# Nanobody replacements against Porphyromonas RsfS, one candidate at a time

The target is ribosomal silencing factor RsfS from Porphyromonas, a member of a family known for binding the large ribosomal subunit and keeping it from joining the small one. The binder is a nanobody, a single antibody domain that reaches its target mainly through three loops, CDR1 to CDR3.

Target sequence: MTTSTTTHERTEALVHSIVEGLRAKKGHAITILDLHRLHDRPTDYMIIAESNSPTGISTLEESVREVVEEQAGERPIRVHKGSGEWIAMDYVDAMVHLFTPELRTFYHLEQMWEDADMTRLEDEA

Starting binder sequence: QVQLVESGGGLVQAGGSLRLSCAASGFTVEEAIGAWYRQAPGKEREWVAAILGLFGITKYADSVKGRFTISRDNAKNTVYLQMNSLKPEDTAVYYCYVRIRGEYWGQGTQVTVSA

This is the structural model for those sequences.
């Protein structure tokens, strides 16, 4: 019996499920960095989103974890919550970064990875 | 207050190695973006390597990829730059840099690579 799911297809499904998890709890300013063109990339995708408070960020993390497990069968290999103003989730082939707006501006990962292919998603009402 | 203290610079022959250290106080390096910059005489300061706070994700300038490794030790609150296969063109003052609700620079440490 041969599975038809390729690594590429699994990664695309993973990214889709991450975005669904973010939208389910009103994550906003969702940005996808596609790192495939980078030779020494740490992961294939970085998904960056924000919420106005540490509580909102924690809610997004929980939603992403639940939705991704339910839809893609994936669990993060590590989650780091720090002080709660920047949470990172490592799914191996994708990484999720959740910020308050102020910290997102200070860290500006989009600038650090400006050589990636960037997609900015419109916020949902 | 934020303080950064670099050490580990010196004179080394081409092909040799040095390890730079940047000991931090006043914040937790795990929550910061750490980086190394360098400035050769008469040149602009240039970025060398960076390490992101959570997970310690790294990125390198093309000129140092495969030769330099940035790392950190959260328990010692210290950022490192391991420099291998050094070339004379790596000669510069190396600066530790931290971004955490602001930008902070160390005083610099001299690295000299003789032919």
């Amino acid at each position: 019996m041969t599975t038809s799911t390729t690594t590429h297809e699994r990664t695309e499904a993973l990214v889709h499920s991450i975005v669904e998890g973010l939208r389910a709890k009103k994550g906003h300013a969702i940005t996808i960095l596609d790192l495939h063109r980078l030779h020494d990339r740490p992961t294939d995708y970085m998904i960056i989103a924000e919420s106005n408070s540490p509580t909102g960020i924690s809610t997004l993390e929980e939603s992403v974890r639940e939705v991704v497990e339910e839809q893609a069968g994936e669990r993060p290999i590590r989650v780091h919550k720090g002080s709660g103003e920047w949470i990172a989730m490592d799914y191996v082939d994708a990484m999720v970064h959740l910020f308050t707006p102020e910290l997102r501006t200070f860290y500006h990962l989009e600038q650090m990875w400006e050589d990636a292919d960037m997609t900015r998603l419109e916020d949902e009402a | 207050q934020v303080q950064l203290v670099e050490s580990g610079g010196g004179l080394v022959q081409a092909g040799g190695s040095l390890r730079l250290s940047c000991a931090a106080s006043g914040f937790t390096v795990e929550e910061a973006i750490g980086a190394w910059y360098r400035q050769a005489p008469g040149k602009e300061r240039e970025w060398v390597a960076a390490i992101l706070g959570l997970f310690g994700i790294t990125k390198y300038a093309d000129s140092v990829k495969g030769r330099f490794t940035i790392s950190r030790d959260n328990a010692k609150n210290t950022v490192y730059l391991q420099m291998n296969s050094l070339k004379p063109e790596d000669t510069a003052v190396y600066y530790c840099y931290v971004r955490i609700r602001g930008e902070y620079w160390g005083q610099g440490t001299q690295v000299t690579v003789s032919a």

Residues are counted straight along each chain, not by an antibody numbering scheme.

The site on the target is largely greasy. Strand residues M46, W86, A88, M89 and M95 and helix residues F106, Y107, L109 and M112 supply most of that surface, with W113 beside them. Charge sits around it: R78, and the acidic D40, E85, D90 and D115. In the starting model, the binder's CDR2 covered much of the greasy surface, CDR1 met H80 and Y107, and CDR3 met the stretch around F106.

Structures and binding effects alike are computed here, and either could be wrong. Each candidate is compared with the baseline, meaning the best design so far.

## 1. F55→L + R101→L

This pair probably impaired binding badly, so the baseline stayed as it was. In the baseline, F55 (CDR2) lay against the target's R78, H80, A88, M89 and D90. R101 (CDR3) formed a salt bridge with the target's E85 and touched L103 and F106. The model gave no dependable placement for either leucine, and with both positions changed together, neither can be blamed alone.

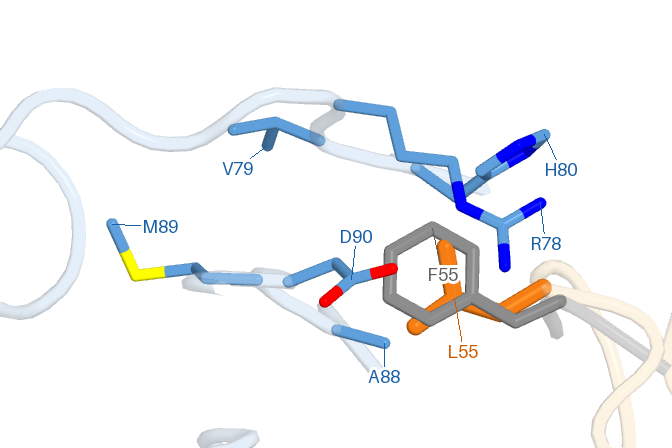
Close-up of F55→L near target residues R78, H80, A88, M89 and D90, with the old side chain gray, the new one orange and the target blue. Dashes in these pictures mark polar contacts in a single prediction; the text goes by what most predictions agree on, which may be fewer bonds.

## 2. F55→E

F55→E / the target: predicted unfavorable, by a plain margin. The baseline was kept. The same CDR2 phenylalanine, with its contacts from R78 to D90, gave way to a negatively charged side chain whose position could not be modelled reliably. A likely reason is that glutamate suits neither the greasy A88 and M89 nor the like-charged D90.

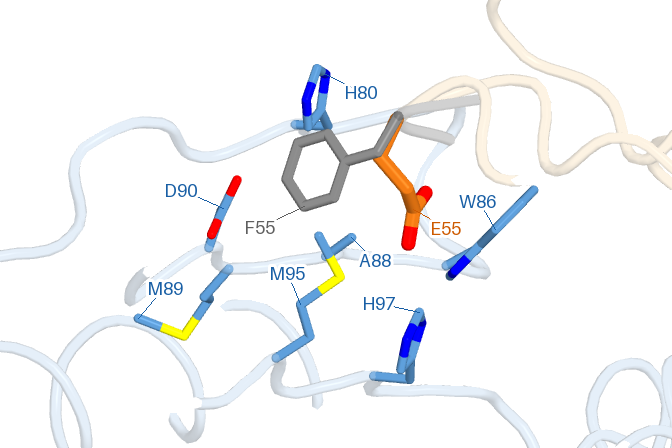
Close-up of F55→E near target residues H80, W86, A88, M89 and D90.

## 3. I57→R

Summary for I57→R: a large predicted setback, and no change to the baseline. I57, also in CDR2, had rested against the target's P42, M95 and W113. No trustworthy arrangement emerged for the arginine. Perhaps a long, charged side chain was simply a poor fit where a compact, uncharged one had been.

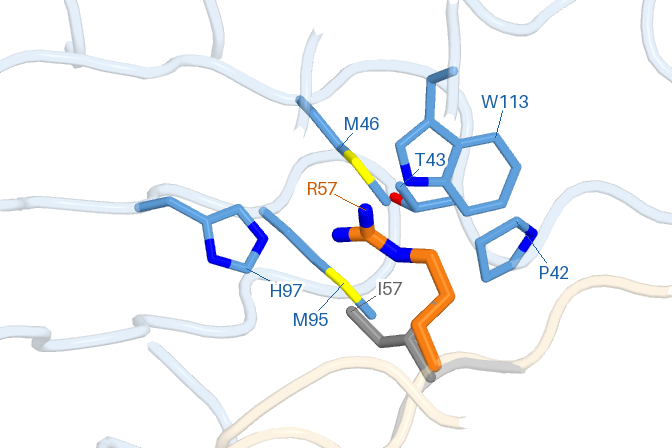
Close-up of I57→R, laid onto the earlier design's pose, near target residues P42, M95 and W113.

## 4. L52→N + R99→F

Following L52→N + R99→F, predicted binding to the target was strongly reduced, and the baseline held. L52 (CDR2) had covered the target's L109 and M112, while the side chain of R99 (CDR3) had hydrogen-bonded to the backbone of F106 and Y107. Neither new side chain could be placed with confidence. The swap put a polar group where a greasy one had been and a greasy one where a hydrogen bonder had been, which may have hurt twice, but the two effects were not separated.

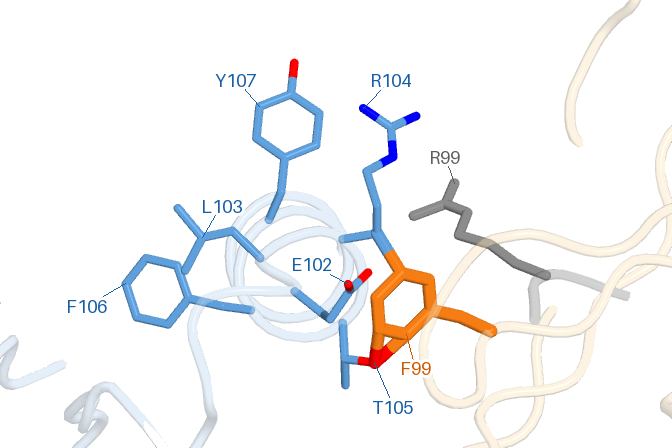
Close-up of R99→F near target residues F106 and Y107.

## 5. L54→P

L54→P was evaluated for its effect on binding to the target, and the predicted call is strongly favorable. It became the new baseline. L54 (CDR2) had touched the target's H80, W86, I87 and A88; P54 kept all of these but I87. The binder's E30 also lost its hydrogen bond to H80. On contacts alone this looks like a small loss, so they do not explain the gain.

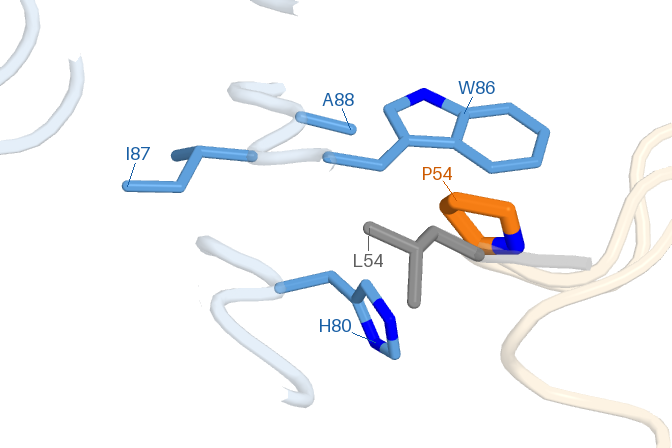
Close-up of L54→P near target residues H80, W86, I87 and A88.

## 6. R101→P

R101→P probably made no real difference to binding, and the baseline was left alone. In that baseline, R101 formed salt bridges with the target's E85 and E102 and lay against L103 and F106. The proline had no charge to offer and only grazed L103, F106 and Y107. The salt bridges may therefore have been contributing little overall.

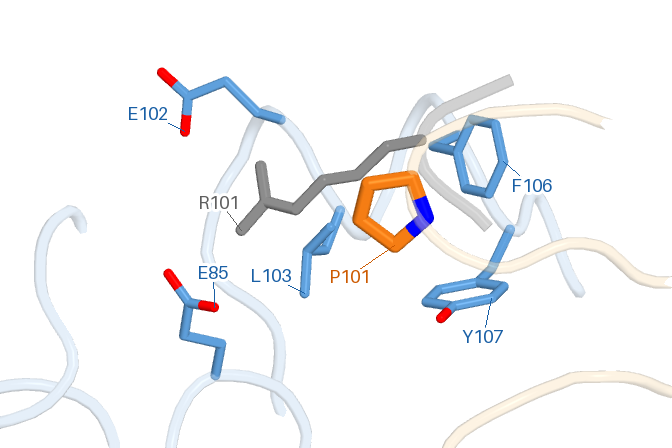
Close-up of R101→P near target residues E85, E102, L103, F106 and Y107.

## 7. F55→Q

F55→Q / the target: predicted strongly unfavorable, so the baseline remained. F55 now touched the target's V79 as well as R78, H80, A88, M89 and D90. The glutamine had no dependable placement. Since it is polar but uncharged, the trouble at this position probably goes beyond negative charge: polarity itself seems poorly suited to the patch.

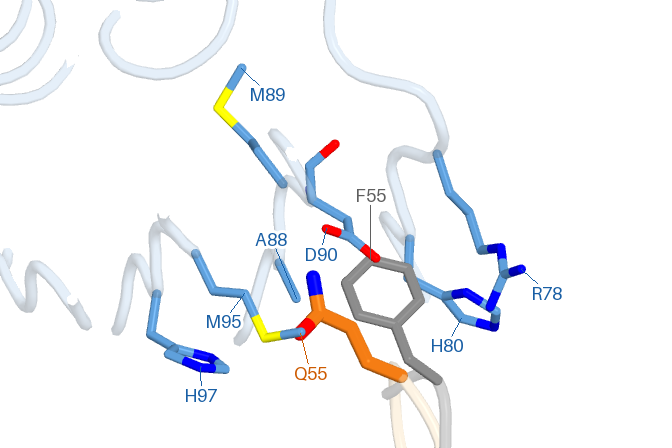
Close-up of F55→Q near target residues R78, H80, A88, M89 and D90.

## 8. L52→R + I100→S

Summary for L52→R + I100→S: a large predicted setback, with the baseline unchanged. L52 had lain among the target's W86, L109, M112 and W113, while I100 (CDR3) made only light contact with Y107. Neither new residue was placed reliably. Putting a charge into the greasy pocket around L52 is a plausible cause, though I100→S came along with it.

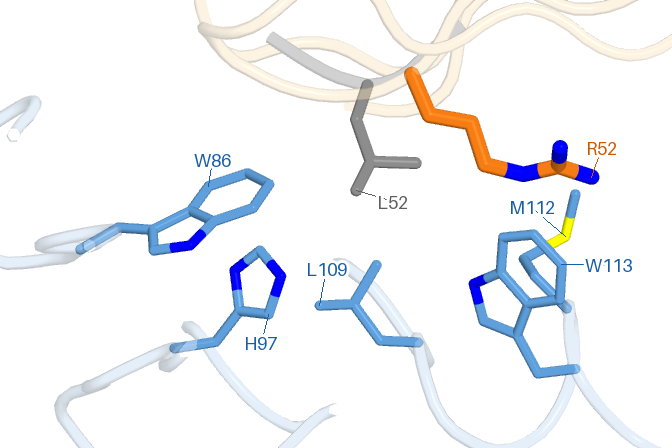
Close-up of L52→R near target residues W86, L109, M112 and W113.

## 9. R99→K + I100→V

Following R99→K + I100→V, predicted binding to the target was enhanced, by a plain margin, and both replacements entered the baseline. The side chain of R99 had hydrogen-bonded to the backbone of the target's Y107. K99 did the same with F106 and lay against both residues, while V100 touched them lightly. Lysine keeps the positive charge and the hydrogen bonding, which may be why the change was tolerated. The source of the gain is unclear, as is each replacement's share.

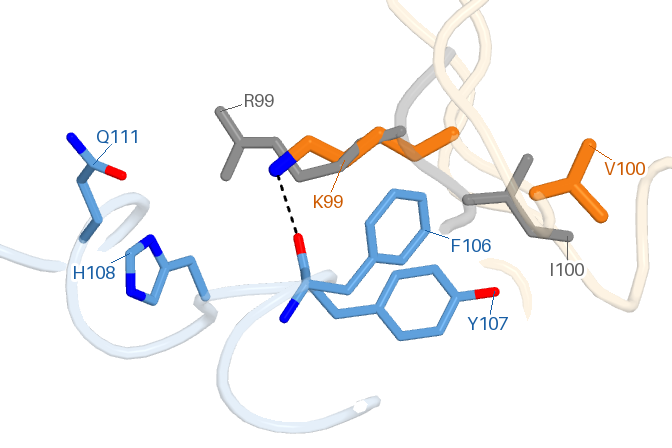
Close-up of R99→K + I100→V near target residues F106 and Y107.

## 10. T58→D + R101→G

T58→D + R101→G was evaluated for its effect on binding to the target, and the predicted call is strongly unfavorable. The baseline stood. T58 (CDR2) had lightly touched the target's W113, and R101 had a salt bridge with E85. In the new model the whole binder shifted: D58 sat near R78, G101 made a backbone-to-backbone hydrogen bond with F106, and W47 met R41 and P42. L52, however, lost L109, M112 and W113, and that lost greasy contact probably mattered. The two replacements cannot be told apart.

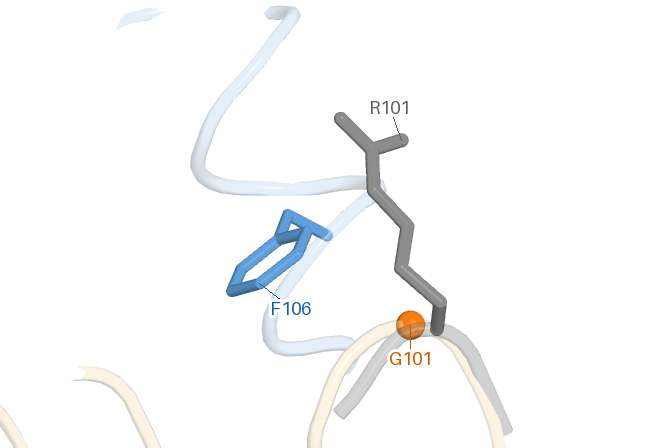
Close-up of R101→G near target residue F106, with the old binder laid onto the new pose.

## 11. P54→K + F55→W

This pair probably impaired binding severely, and the baseline was retained. P54 had touched the target's H80, W86 and A88, next to F55 with its broad contacts from R78 to D90. Neither the lysine nor the tryptophan settled into a dependable position. A charge at 54 or extra bulk at 55 could each be at fault.

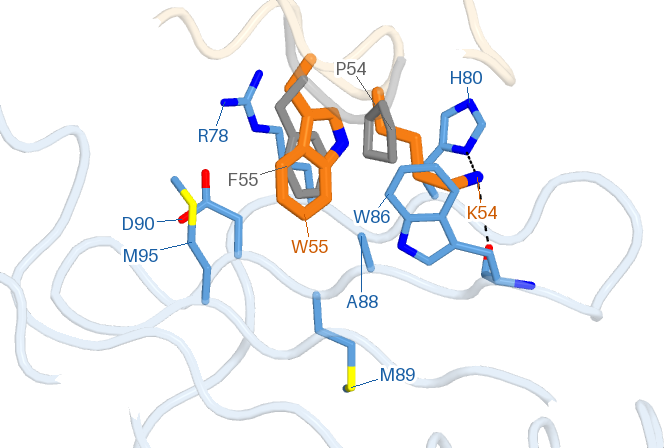
Close-up of P54→K + F55→W near target residues R78, H80, W86, A88, M89 and D90.

## 12. L52→I + G102→A

L52→I + G102→A / the target: predicted unfavorable, by a plain margin, so the baseline did not move. I52 kept the target's M112 and W113 but lost L109. A102 (CDR3) brushed F106 just as the glycine had. Elsewhere, K59 lost its salt bridge with D115, I33 lost W86 and P54 lost A88. Isoleucine is as greasy as leucine, so shape may matter at 52, although G102→A is not cleared.

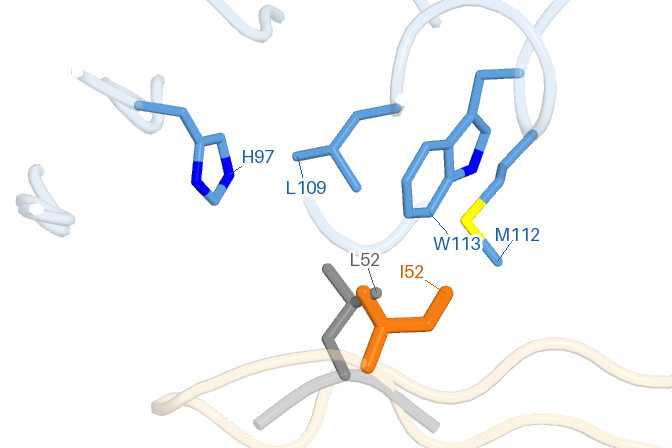
Close-up of L52→I near target residues L109, M112 and W113.

## 13. F55→L + I57→S

Summary for F55→L + I57→S: a plain predicted improvement, and both became part of the baseline. L55 lost V79 and H80 but kept the target's R78, A88, M89 and D90, reached M95, and gained a hydrogen bond from its own backbone to R78. S57 kept P42 and gave up M95 and W113. E30 now touched H80, while P54 lost A88. Leucine probably worked because it is still greasy, but the pair was tested only together.

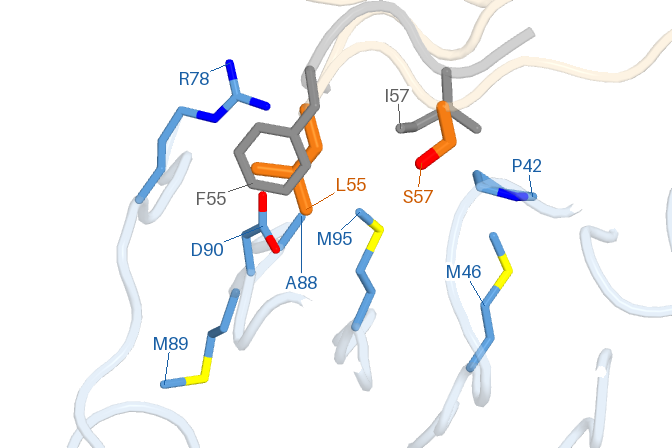
Close-up of F55→L + I57→S near target residues P42, R78, A88, M89, D90 and M95.

## 14. K99→L

Following K99→L, predicted binding to the target was plainly reduced, and the baseline kept its lysine. L99 still lay against the target's F106 and Y107, but the side-chain hydrogen bond to the backbone of F106 was gone. As this was a single replacement, losing that bond is the likeliest reason: leucine's side chain cannot form one.

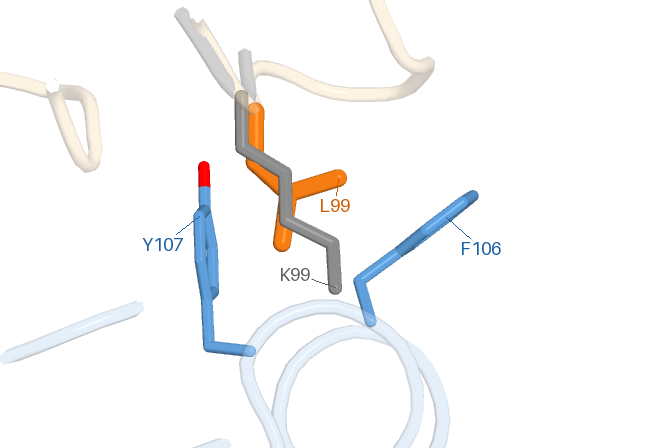
Close-up of K99→L near target residues F106 and Y107.

## 15. P54→I + G102→L

P54→I + G102→L was evaluated for its effect on binding to the target, and the predicted call is strongly unfavorable. The baseline was not updated. I54 kept H80 and W86 and added A88, E30 exchanged its packing against H80 for a hydrogen bond, and L102 still only grazed F106. The one clear loss was L55's contact with M89. These contacts do not account for so large a drop.

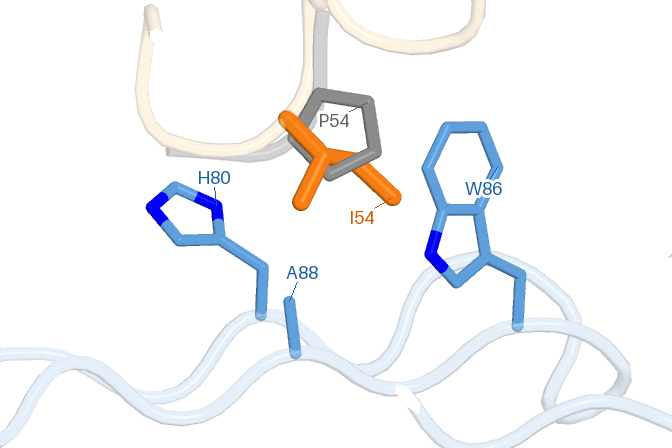
Close-up of P54→I near target residues H80, W86 and A88.

## 16. L55→V + S57→Y

This pair probably impaired binding by a large margin, leaving the baseline in place. V55 kept only the target's M95, losing R78, A88, M89, D90 and the backbone hydrogen bond to R78. Y57 held P42, added T43 and M95, and hydrogen-bonded to D90. A50 lost M112. Valine's smaller side chain may have covered too little, and the new contacts at 57 apparently did not make up for it.

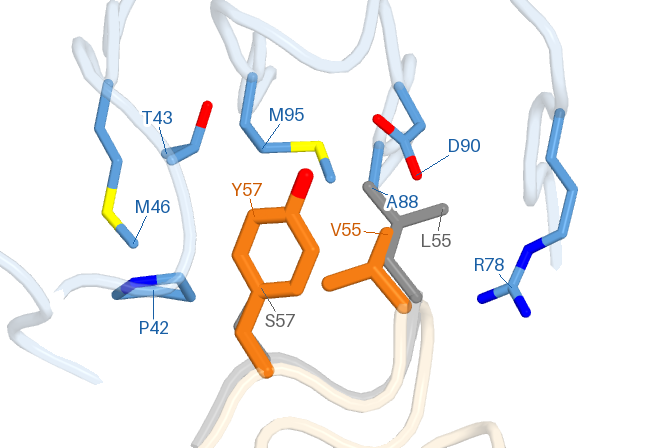
Close-up of L55→V + S57→Y near target residues P42, T43, R78, A88, D90 and M95.

## The overall best

The best design was the baseline left after candidate 13, carrying L54→P, F55→L, I57→S, R99→K and I100→V. Its predicted binding was far better than the starting design's, with a confidently modelled interface.

Final binder sequence: QVQLVESGGGLVQAGGSLRLSCAASGFTVEEAIGAWYRQAPGKEREWVAAILGPLGSTKYADSVKGRFTISRDNAKNTVYLQMNSLKPEDTAVYYCYVKVRGEYWGQGTQVTVSA

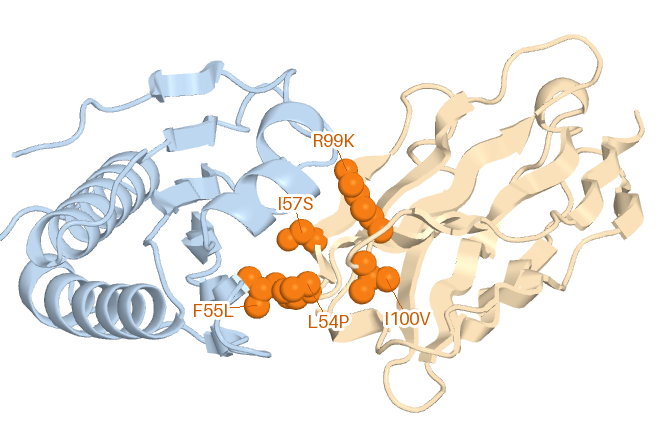
The whole final complex, with the target pale blue, the binder pale orange and the side chains that differ from the start shown as orange spheres.

## What this target wants from a binder

The predictions favor a greasy CDR2 center. Position 55 needs a greasy side chain that covers A88 and M89: phenylalanine and leucine both served, while glutamate and glutamine failed on their own. Valine and tryptophan failed only in pairs, so they remain doubtful.

Position 52 favors leucine, set against L109, M112 and W113. Asparagine, arginine and isoleucine all did worse there, though always with a second replacement. At 54, proline is favored for reasons the contacts do not show. At 57, a small side chain such as serine was accepted alongside L55, and arginine is one to avoid.

In CDR3, position 99 wants a side chain that can hydrogen-bond to the backbone near F106, as lysine does. Position 101 looks more forgiving, since proline cost nothing there by itself. Around the edge, K59 is worth keeping for its contacts with M112, W113 and the acidic D115.